# Shaping a minibinder against a cyanobacterial DUF2996 protein

A tyrosine presents its aromatic ring from a strand of the target, a DUF2996 domain-containing protein from Cyanobacteriota. Around it lie further strand residues and several loops, together forming the site for a helical minibinder of 91 residues.

Target sequence: MSETPETAAKRPVKEKAPALEDLPFAEFVGQHFVPKLGTALQEAGATDAVVELQDLAVQGRWGSYRFAVYFAKPELNAQKAFACGPRDRTLGTLEPFLIDERKITLDLLVFGVVQRLNAQKWLTIN

Starting binder: GEEEELITEEEMLEFFRLGYEKERVAKEAYERLKNSDNPADRLAAAMIYIRRQVPPRDHEELARFFYRGMKEEPPEVQRRFREIIRILRRQ

Backbone model:
């Protein structure tokens, strides 16, 4: 039995769990935003949806459609843009995304994407 | 004097034009920049990647999108990015 202090110092933060949004950009987006967005899309009817992170792009596809969310830099509060279009062609018009939001949360990001795709009526095709 | 060494919107537009016009050079730059310890280099790499997905008619809007973020970066980041543009211009 040798509970050395250094192992105790490596324990999780004792006072509070860090918010998911405090994680490094790639970790938050890759481990939380991408999977939750994939699930939300599947529940909204895009049952074959695949979502991934590449550099500053969160991009997804299902059926004959696709979308991307671009971050201007690797920070959740960076300016964001959204585009969608046919899967086999270049994306459509680039639009501002969540530009007036002071605090970006996981739920806001996921809801924002689903709302944009619903407004295009692409999720109702299923 | 000298102009504060800050990137301009025209230089960002040029970055995207050069990447489009010189695809092979841009692809080679992407491979070198994507894993750099310098944040300006990684931003440039991400921009090259994203530009290739966006139709050319939207490249000006994409450049303005990234410019608005870049102009808020510390001057040393902007200066490094301008050097990347100069290198691409010469290749």
């Amino acid at each position: 039995m040798s509970e050395t202090p250094e192992t105790a110092a490596k324990r999780p933060v004792k006072e509070k769990a860090p918010a998911l949004e405090d994680l490094p950009f790639a970790e938050f987006v890759g481990q939380h935003f991408v999977p939750k967005l994939g699930t939300a899309l599947q529940e909204a009817g895009a049952t074959d949806a695949v979502v991934e992170l590449q550099d500053l792009a969160v991009q997804g596809r299902w059926g004959s459609y696709r979308f991307a969310v671009y971050f201007a830099k690797p920070e959740l509060n960076a300016q964001k843009a959204f585009a969608c279009g046919p899967r086999d062609r270049t994306l459509g018009t680039l639009e501002p995304f969540l530009i007036d939001e002071r605090k970006i949360t996981l739920d806001l990001l996921v809801f924002g994407v689903v709302q944009r795709l619903n407004a295009q009526k692409w999720l109702t095709i299923n | 004097g000298e102009e504060e060494e800050l990137i301009t919107e025209e230089e960002m537009l040029e970055f995207f034009r050069l990447g489009y016009e010189k695809e092979r050079v841009a692809k080679e730059a992407y491979e070198r920049l994507k894993n750099s310890d310098n944040p300006a280099d990684r931003l440039a790499a991400a921009m090259i990647y994203i530009r290739r997905q966006v139709p050319p008619r939207d490249h000006e809007e994409l450049a303005r999108f990234f410019y608005r973020g870049m102009k808020e970066e510390p001057p040393e980041v902007q200066r490094r990015f301008r050097e990347i543009i100069r290198i691409l211009r010469r290749q």

All structures here, and all verdicts on whether binding rises, falls or holds, come from computation rather than measurement. Each trial makes one or two swaps in the parent sequence, meaning the best binder so far.

## Trial 1: Glu61Asp and Phe66His

On binder helix 4, Glu61 grazes target Leu94 and Phe66 rests against target Ala72. What follows from a shorter acid and a more polar ring?

Result: The pair is predicted to weaken binding greatly, and no reliable pose emerges. Histidine may suit the alanine's methyl group poorly, but either swap could be responsible.

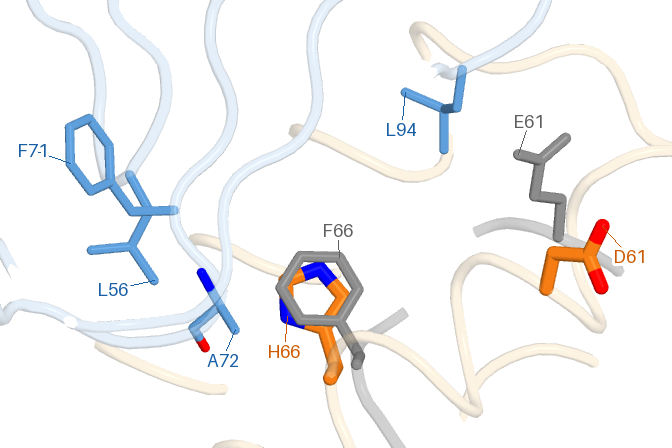
Phe66His and Glu61Asp near target Leu56, Phe71, Ala72 and Leu94, with old side chains gray, new ones orange and target residues blue. Here and below, any dashes link polar atoms that lie close in one sampled model; only those that persist from model to model count as bonds in the text.

## Trial 2: Ala46Met and Arg57Val

Binder Ala46, on helix 3, sits against target Asp55 and Leu56, while Arg57, on helix 4, skims target Leu91 and Gly92. How do two hydrophobic replacements fare?

Result: Binding is predicted to weaken sharply, leaving the binder's placement uncertain. Methionine may overfill the alanine's space, though the loss of arginine could also matter.

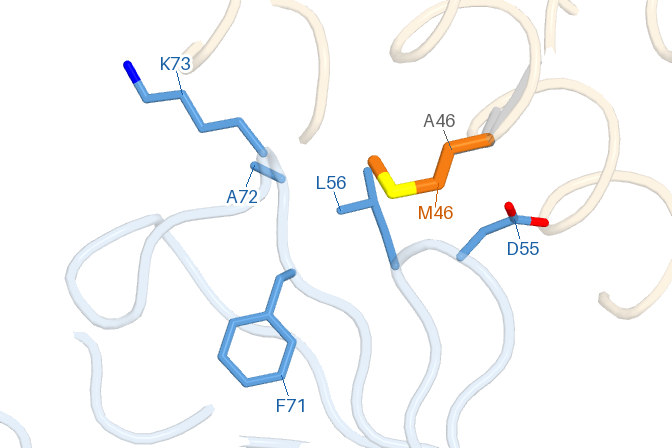
Ala46Met, overlaid on the earlier pose, beside target Asp55, Leu56 and Phe71 to Lys73.

## Trial 3: Asp58Phe

Asp58 of binder helix 4 lightly touches the target loop from Gly92 to Leu94. What does an aromatic ring do here?

Result: This swap is predicted to weaken binding severely, with no dependable docking. A bulky ring unable to hydrogen-bond is probably a poor partner for the loop's backbone.

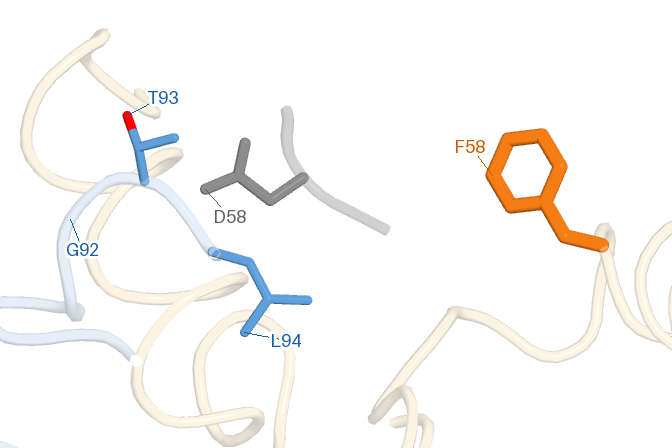
Asp58Phe, overlaid on the earlier pose, by target Gly92, Thr93 and Leu94.

## Trial 4: Pro55Phe

In the loop between binder helices 3 and 4, Pro55 lies against target Thr90 and Leu91. What happens when phenylalanine takes its place?

Result: The swap is predicted to strengthen binding and joins the parent sequence. Phe55 only brushes those two residues, so added packing does not explain the gain. Removing proline frees the backbone and supplies an amide hydrogen, which may help the loop settle.

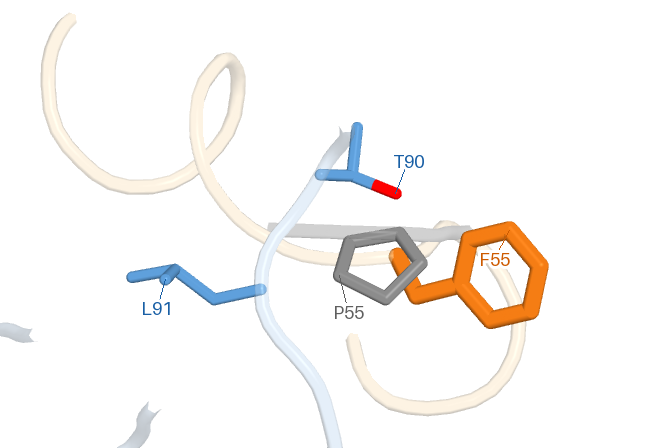
Pro55Phe beside target Thr90 and Leu91.

## Trial 5: Glu23Asp and Lys34Arg

Neither Glu23 nor Lys34, both on binder helix 2, keeps a steady hold on the target. Do swaps that preserve their charges matter?

Result: Together they are predicted to strengthen binding, and both are carried forward. Neither new residue makes a lasting target contact, and binder Glu61 stops packing against target Leu94. The contacts leave the gain unexplained.

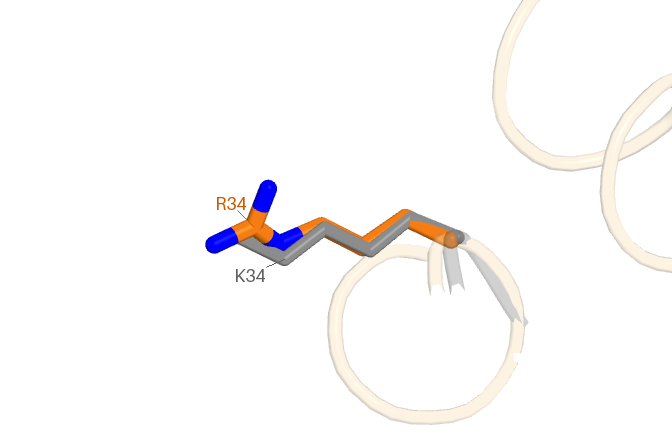
Lys34Arg, with no target residue near enough to draw.

## Trial 6: Ile50Val and Phe65Tyr

Ile50, on binder helix 3, meets target Leu56, Ala57 and Tyr70. Phe65, on helix 4, nestles among target Tyr70, Phe71, Ala72, Gln79, Lys80 and Ala81. What comes of trimming one and adding a hydroxyl to the other?

Result: The combination is predicted to weaken binding drastically, and no trustworthy pose remains. Valine may leave a gap, or the hydroxyl may lack room and a partner.

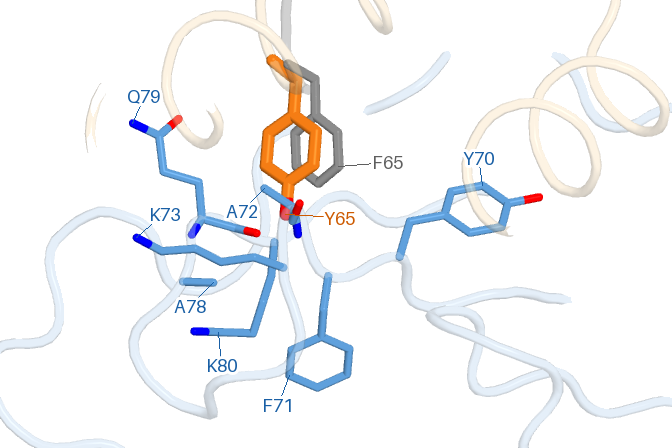
Phe65Tyr, overlaid on the earlier pose, among target Tyr70 to Lys73 and Ala78 to Lys80.

## Trial 7: Gly69Ala

Gly69, on binder helix 4, makes glancing contact with target Ala72 and Lys73. What difference does one methyl group make?

Result: Alanine is predicted to strengthen binding, so the parent sequence keeps it. It packs against target Ala72, and binder Tyr30 gains packing with target Asp55. The methyl plausibly fills a small gap while steadying the helix, since alanine favors helices more than glycine does.

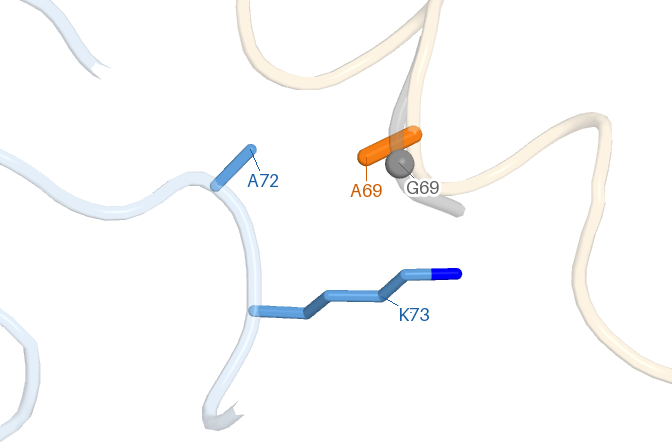
Gly69Ala next to target Ala72 and Lys73.

## Trial 8: Phe65His

Binder Phe65 occupies the patch formed by target Tyr70 to Ala72 and Gln79 to Ala81. How does a smaller, polar ring compare?

Result: Histidine is predicted to weaken binding greatly, and the model finds no convincing arrangement. This single swap suggests that the patch needs a hydrophobic ring, or one of fuller size.

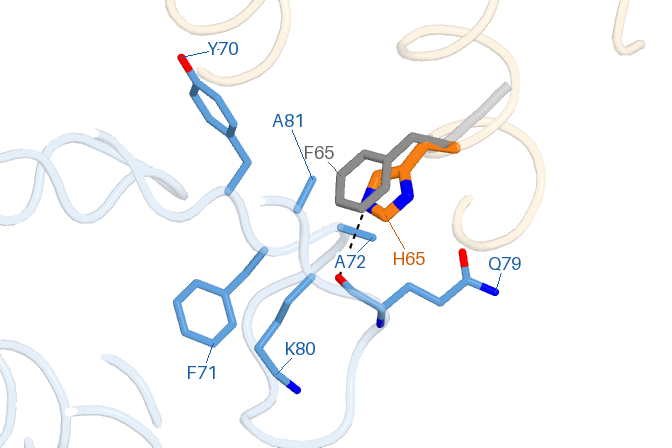
Phe65His with target Tyr70 to Ala72 and Gln79 to Ala81.

## Trial 9: Phe65Trp

With binder Phe65 still in that patch, what about a larger ring?

Result: Tryptophan is predicted to weaken binding, though less severely. It touches the same target residues, and binder Tyr49 gains target Ala57. However, binder Ile50 loses target Ala57, Val54 loses target Tyr70, and Asp58 drops its hydrogen bond to the backbone of target Thr93. The extra bulk seems to push neighboring contacts out of place.

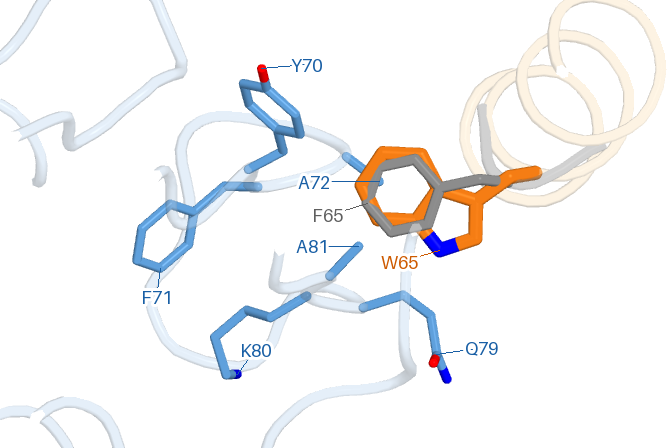
Phe65Trp against target Tyr70 to Ala72 and Gln79 to Ala81.

## Trial 10: Gln53His

Gln53, on binder helix 3, forms a main-chain hydrogen bond with the backbone of target Leu91. Does its side chain matter?

Result: The swap is predicted to weaken binding markedly. His53 lacks that bond and only skims target Gln59 and Arg66. Binder Phe65 gains target Leu94, but binder Asp58 and Arg68 lose their hydrogen bonds to target Thr93 and Gln79, and binder Ala69 leaves target Ala72. Such scattered changes suggest that the whole binder shifts.

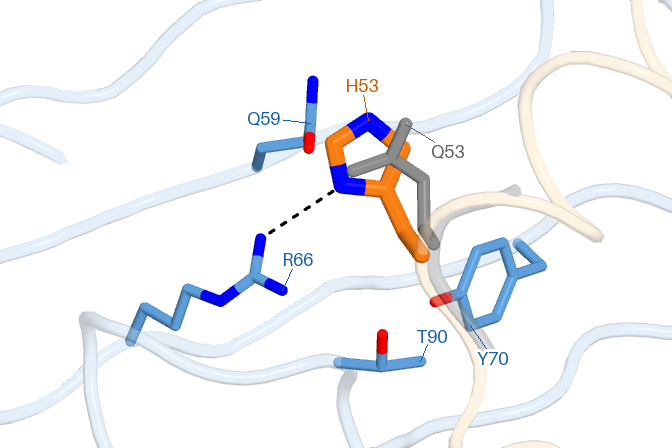
Gln53His near target Gln59, Arg66, Tyr70 and Thr90.

## Trial 11: Tyr30Leu and Arg68His

Tyr30, on binder helix 2, hydrogen-bonds to target Gln54 and Asp55 and leans on the latter. Arg68, on helix 4, bonds to and lies against target Gln79. How do leucine and histidine perform?

Result: Binding is predicted to weaken greatly. Neither new residue holds the target steadily, and binder Asp58 loses its bond to target Thr93. Binder Arg34 forms a salt bridge with target Asp55 and binder Tyr49 reaches target Ala57, apparently without compensating. Leucine's inability to hydrogen-bond is one possible cause.

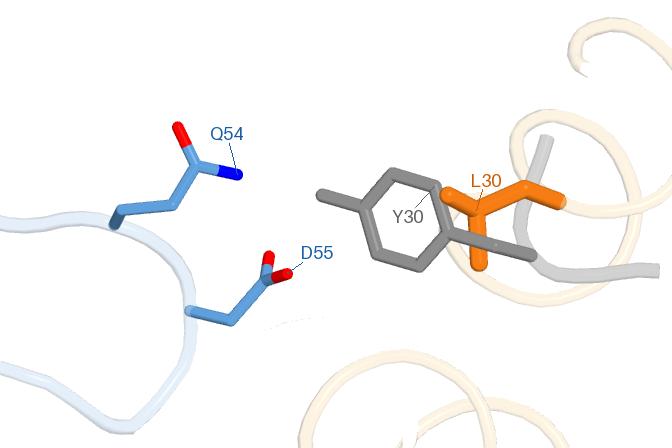
Tyr30Leu beside target Gln54 and Asp55.

## Trial 12: Tyr30His and Glu61Gln

Binder Tyr30 bonds to target Gln54 and Asp55, while binder Glu61 scarcely reaches target Leu94. What if the ring becomes histidine and the acid an amide?

Result: Predicted binding is about unchanged, and the parent sequence stays. His30 keeps the bond and packing with target Asp55 but loses Gln54. Gln61 packs against target Leu94 and bonds to its backbone. Both swaps may be harmless, or their effects may cancel.

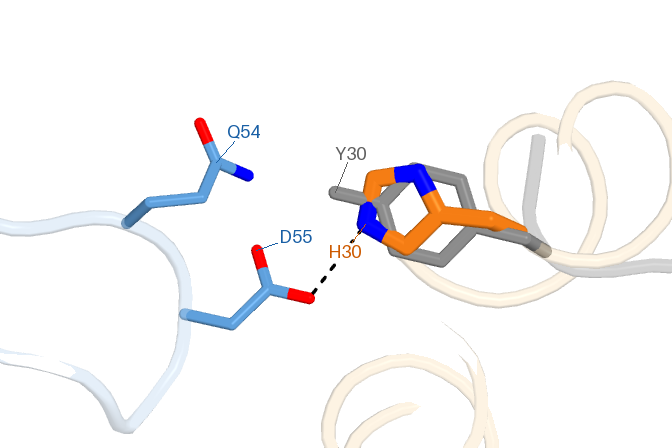
Tyr30His beside target Gln54 and Asp55.

## Trial 13: Ala46Val and Phe66Tyr

Binder Ala46 now rests on target Leu56, and binder Phe66 on target Ala72. What is the effect of enlarging both a little?

Result: The pair is predicted to weaken binding severely, with no credible pose. Branched valine may crowd target Leu56, consistent with the earlier methionine variant, but both trials include a second swap.

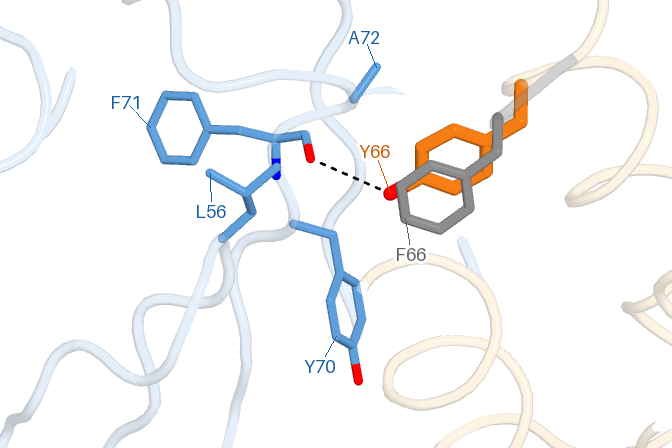
Phe66Tyr near target Leu56, Tyr70, Phe71 and Ala72.

## Trial 14: Tyr49Met and Gln53Asn

Tyr49, on binder helix 3, lies across target Gln54 and Gln59 and hydrogen-bonds to the latter. Binder Gln53 has its backbone bond to target Leu91. How do methionine and asparagine compare?

Result: They are predicted to weaken binding. Met49 merely brushes target Gln54 and Asp55, and Asn53 grazes target Gln59. Binder positions 53 and 55 both lose backbone bonds to target Leu91, while binder Tyr30 loses its bond to target Gln54 and binder Val54 leaves target Tyr70. Either swap could loosen this region.

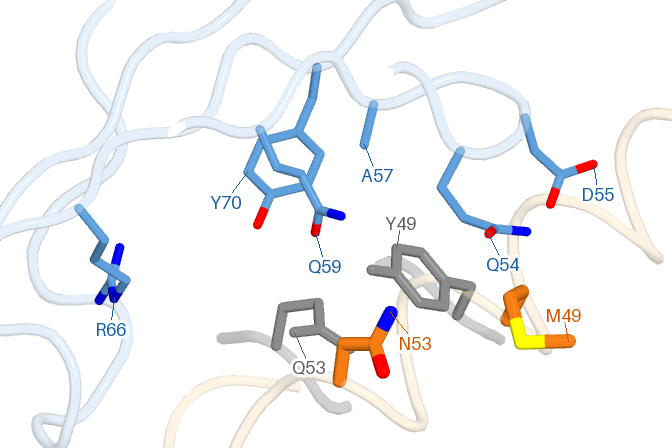
Gln53Asn and Tyr49Met among target Gln54, Asp55, Ala57, Gln59, Arg66 and Tyr70.

## Trial 15: Tyr49Arg

Binder Tyr49 covers target Gln54 and Gln59, close to the acidic Asp55. What does a positive charge bring?

Result: Arginine is predicted to weaken binding. It hydrogen-bonds to both glutamines and forms a salt bridge with target Asp55. Binder Gln53 gains bonds to target Gln59 and Tyr70, and binder Phe66 reaches target Leu56. Yet binder Tyr30 loses its hold on target Gln54 and Asp55. Arginine seems to compete for those partners, and a flexible chain may not replace a flat ring.

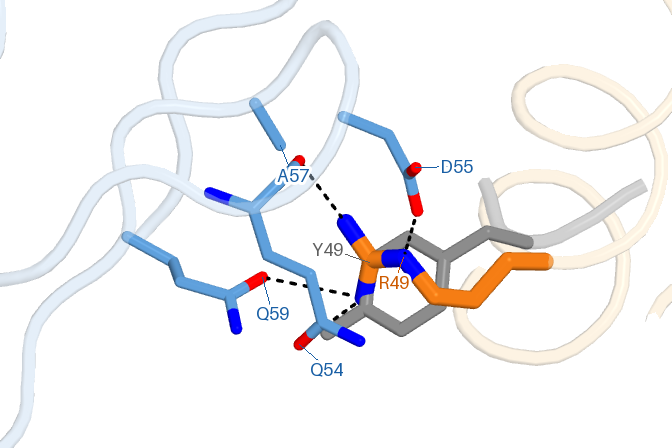
Tyr49Arg with target Gln54, Asp55, Ala57 and Gln59.

## Trial 16: Asp58Gln and Phe66Tyr

Binder Asp58 bonds to the backbone of target Thr93, and binder Phe66 touches target Ala72. What follows from a longer, neutral side chain and an added hydroxyl?

Result: Together these are predicted to weaken binding. Gln58 bonds to the backbone of target Gly92 instead. Tyr66 keeps target Ala72 and bonds to the backbone of target Phe71, but binder Phe65 loses target Tyr70, perhaps at greater cost. Because a pose survives with Tyr66, Ala46Val looks more suspect in trial 13.

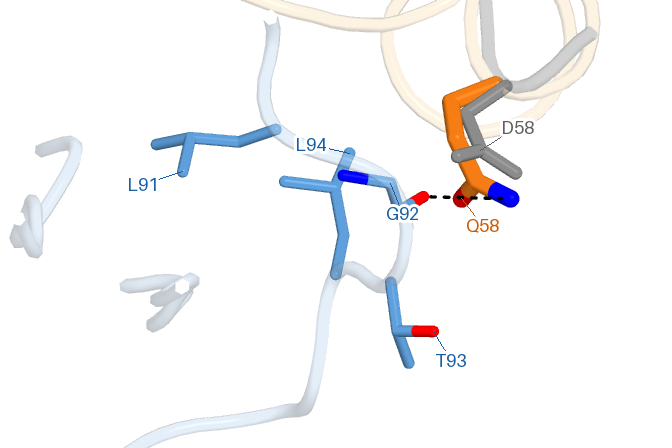
Asp58Gln along target Leu91, Gly92, Thr93 and Leu94.

## Trial 17: Val54Leu

Val54, in the binder loop after helix 3, sits against target Tyr70. What does a longer hydrophobic side chain do?

Result: Binding is predicted to hold roughly level, so the swap is not kept. Leu54 touches target Tyr70, Leu91 and Leu94, and binder Asp58 moves its backbone-directed bond from target Thr93 to Leu94. Binder Ile50 loses target Ala57, and binder Tyr30 stops packing on target Asp55. Gains and losses appear to balance.

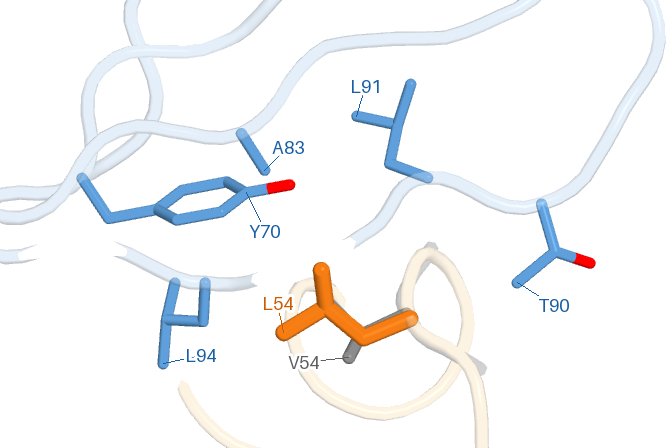
Val54Leu among target Tyr70, Ala83, Thr90, Leu91 and Leu94.

## Trial 18: Arg68Tyr

Binder Arg68 packs against target Gln79 and hydrogen-bonds to it. How does tyrosine compare?

Result: Predicted binding stays much the same, and the parent sequence stands. Tyr68 makes no steady target contact, so the link to Gln79 seems dispensable. This points toward Tyr30Leu as the problem in trial 11, without proving it.

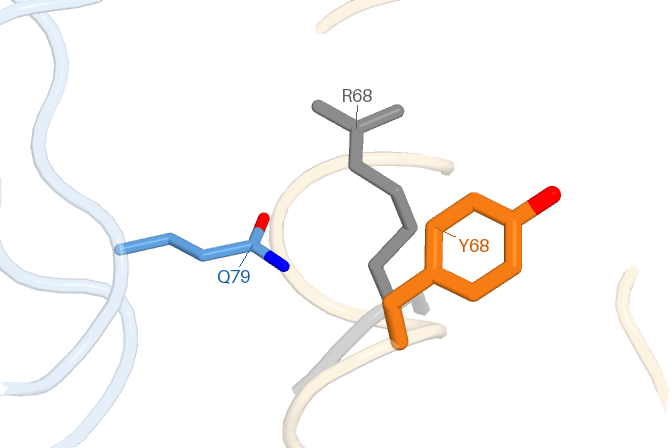
Arg68Tyr near target Gln79.

## The resulting binder

The best design carries Glu23Asp, Lys34Arg, Pro55Phe and Gly69Ala. It is predicted to bind far more strongly than the starting binder, with a confidently modelled interface.

Final binder: GEEEELITEEEMLEFFRLGYEKDRVAKEAYERLRNSDNPADRLAAAMIYIRRQVFPRDHEELARFFYRAMKEEPPEVQRRFREIIRILRRQ

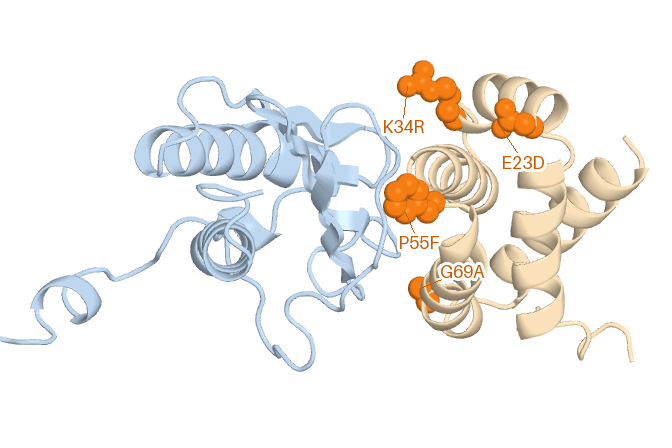
The whole final complex, with the target pale blue, the binder pale orange and side chains that differ from the start as orange spheres.

## What this target wants

The predictions favor a closely fitted hydrophobic core. Phenylalanine at binder position 65 suits the patch around target Tyr70 and Ala81 better than histidine or tryptophan. Binder Ile50 and Val54 meet target Tyr70, with leucine tolerated at 54, and binder Leu62 covers target Leu94. Binder Phe66 and Ala69 meet target Ala72. Alanine looks safest at binder position 46, although larger residues appear only in paired swaps.

Around that core, the predictions favor a hydrogen-bonding ring at binder position 30 and tyrosine at 49, facing target Gln54, Asp55 and Gln59. Along the target's Leu91 loop they favor binder Gln53, Phe55 and a short acid at 58. Binder Arg68 appears replaceable. Binder Leu43 and Glu73 meet target Lys73 but remain untested, and the benefit of binder Asp23 with Arg34 is unexplained.

The modelled outcomes argue against bulk at binder position 58, histidine at 53, arginine at 49, and swaps that win new contacts by disturbing established ones.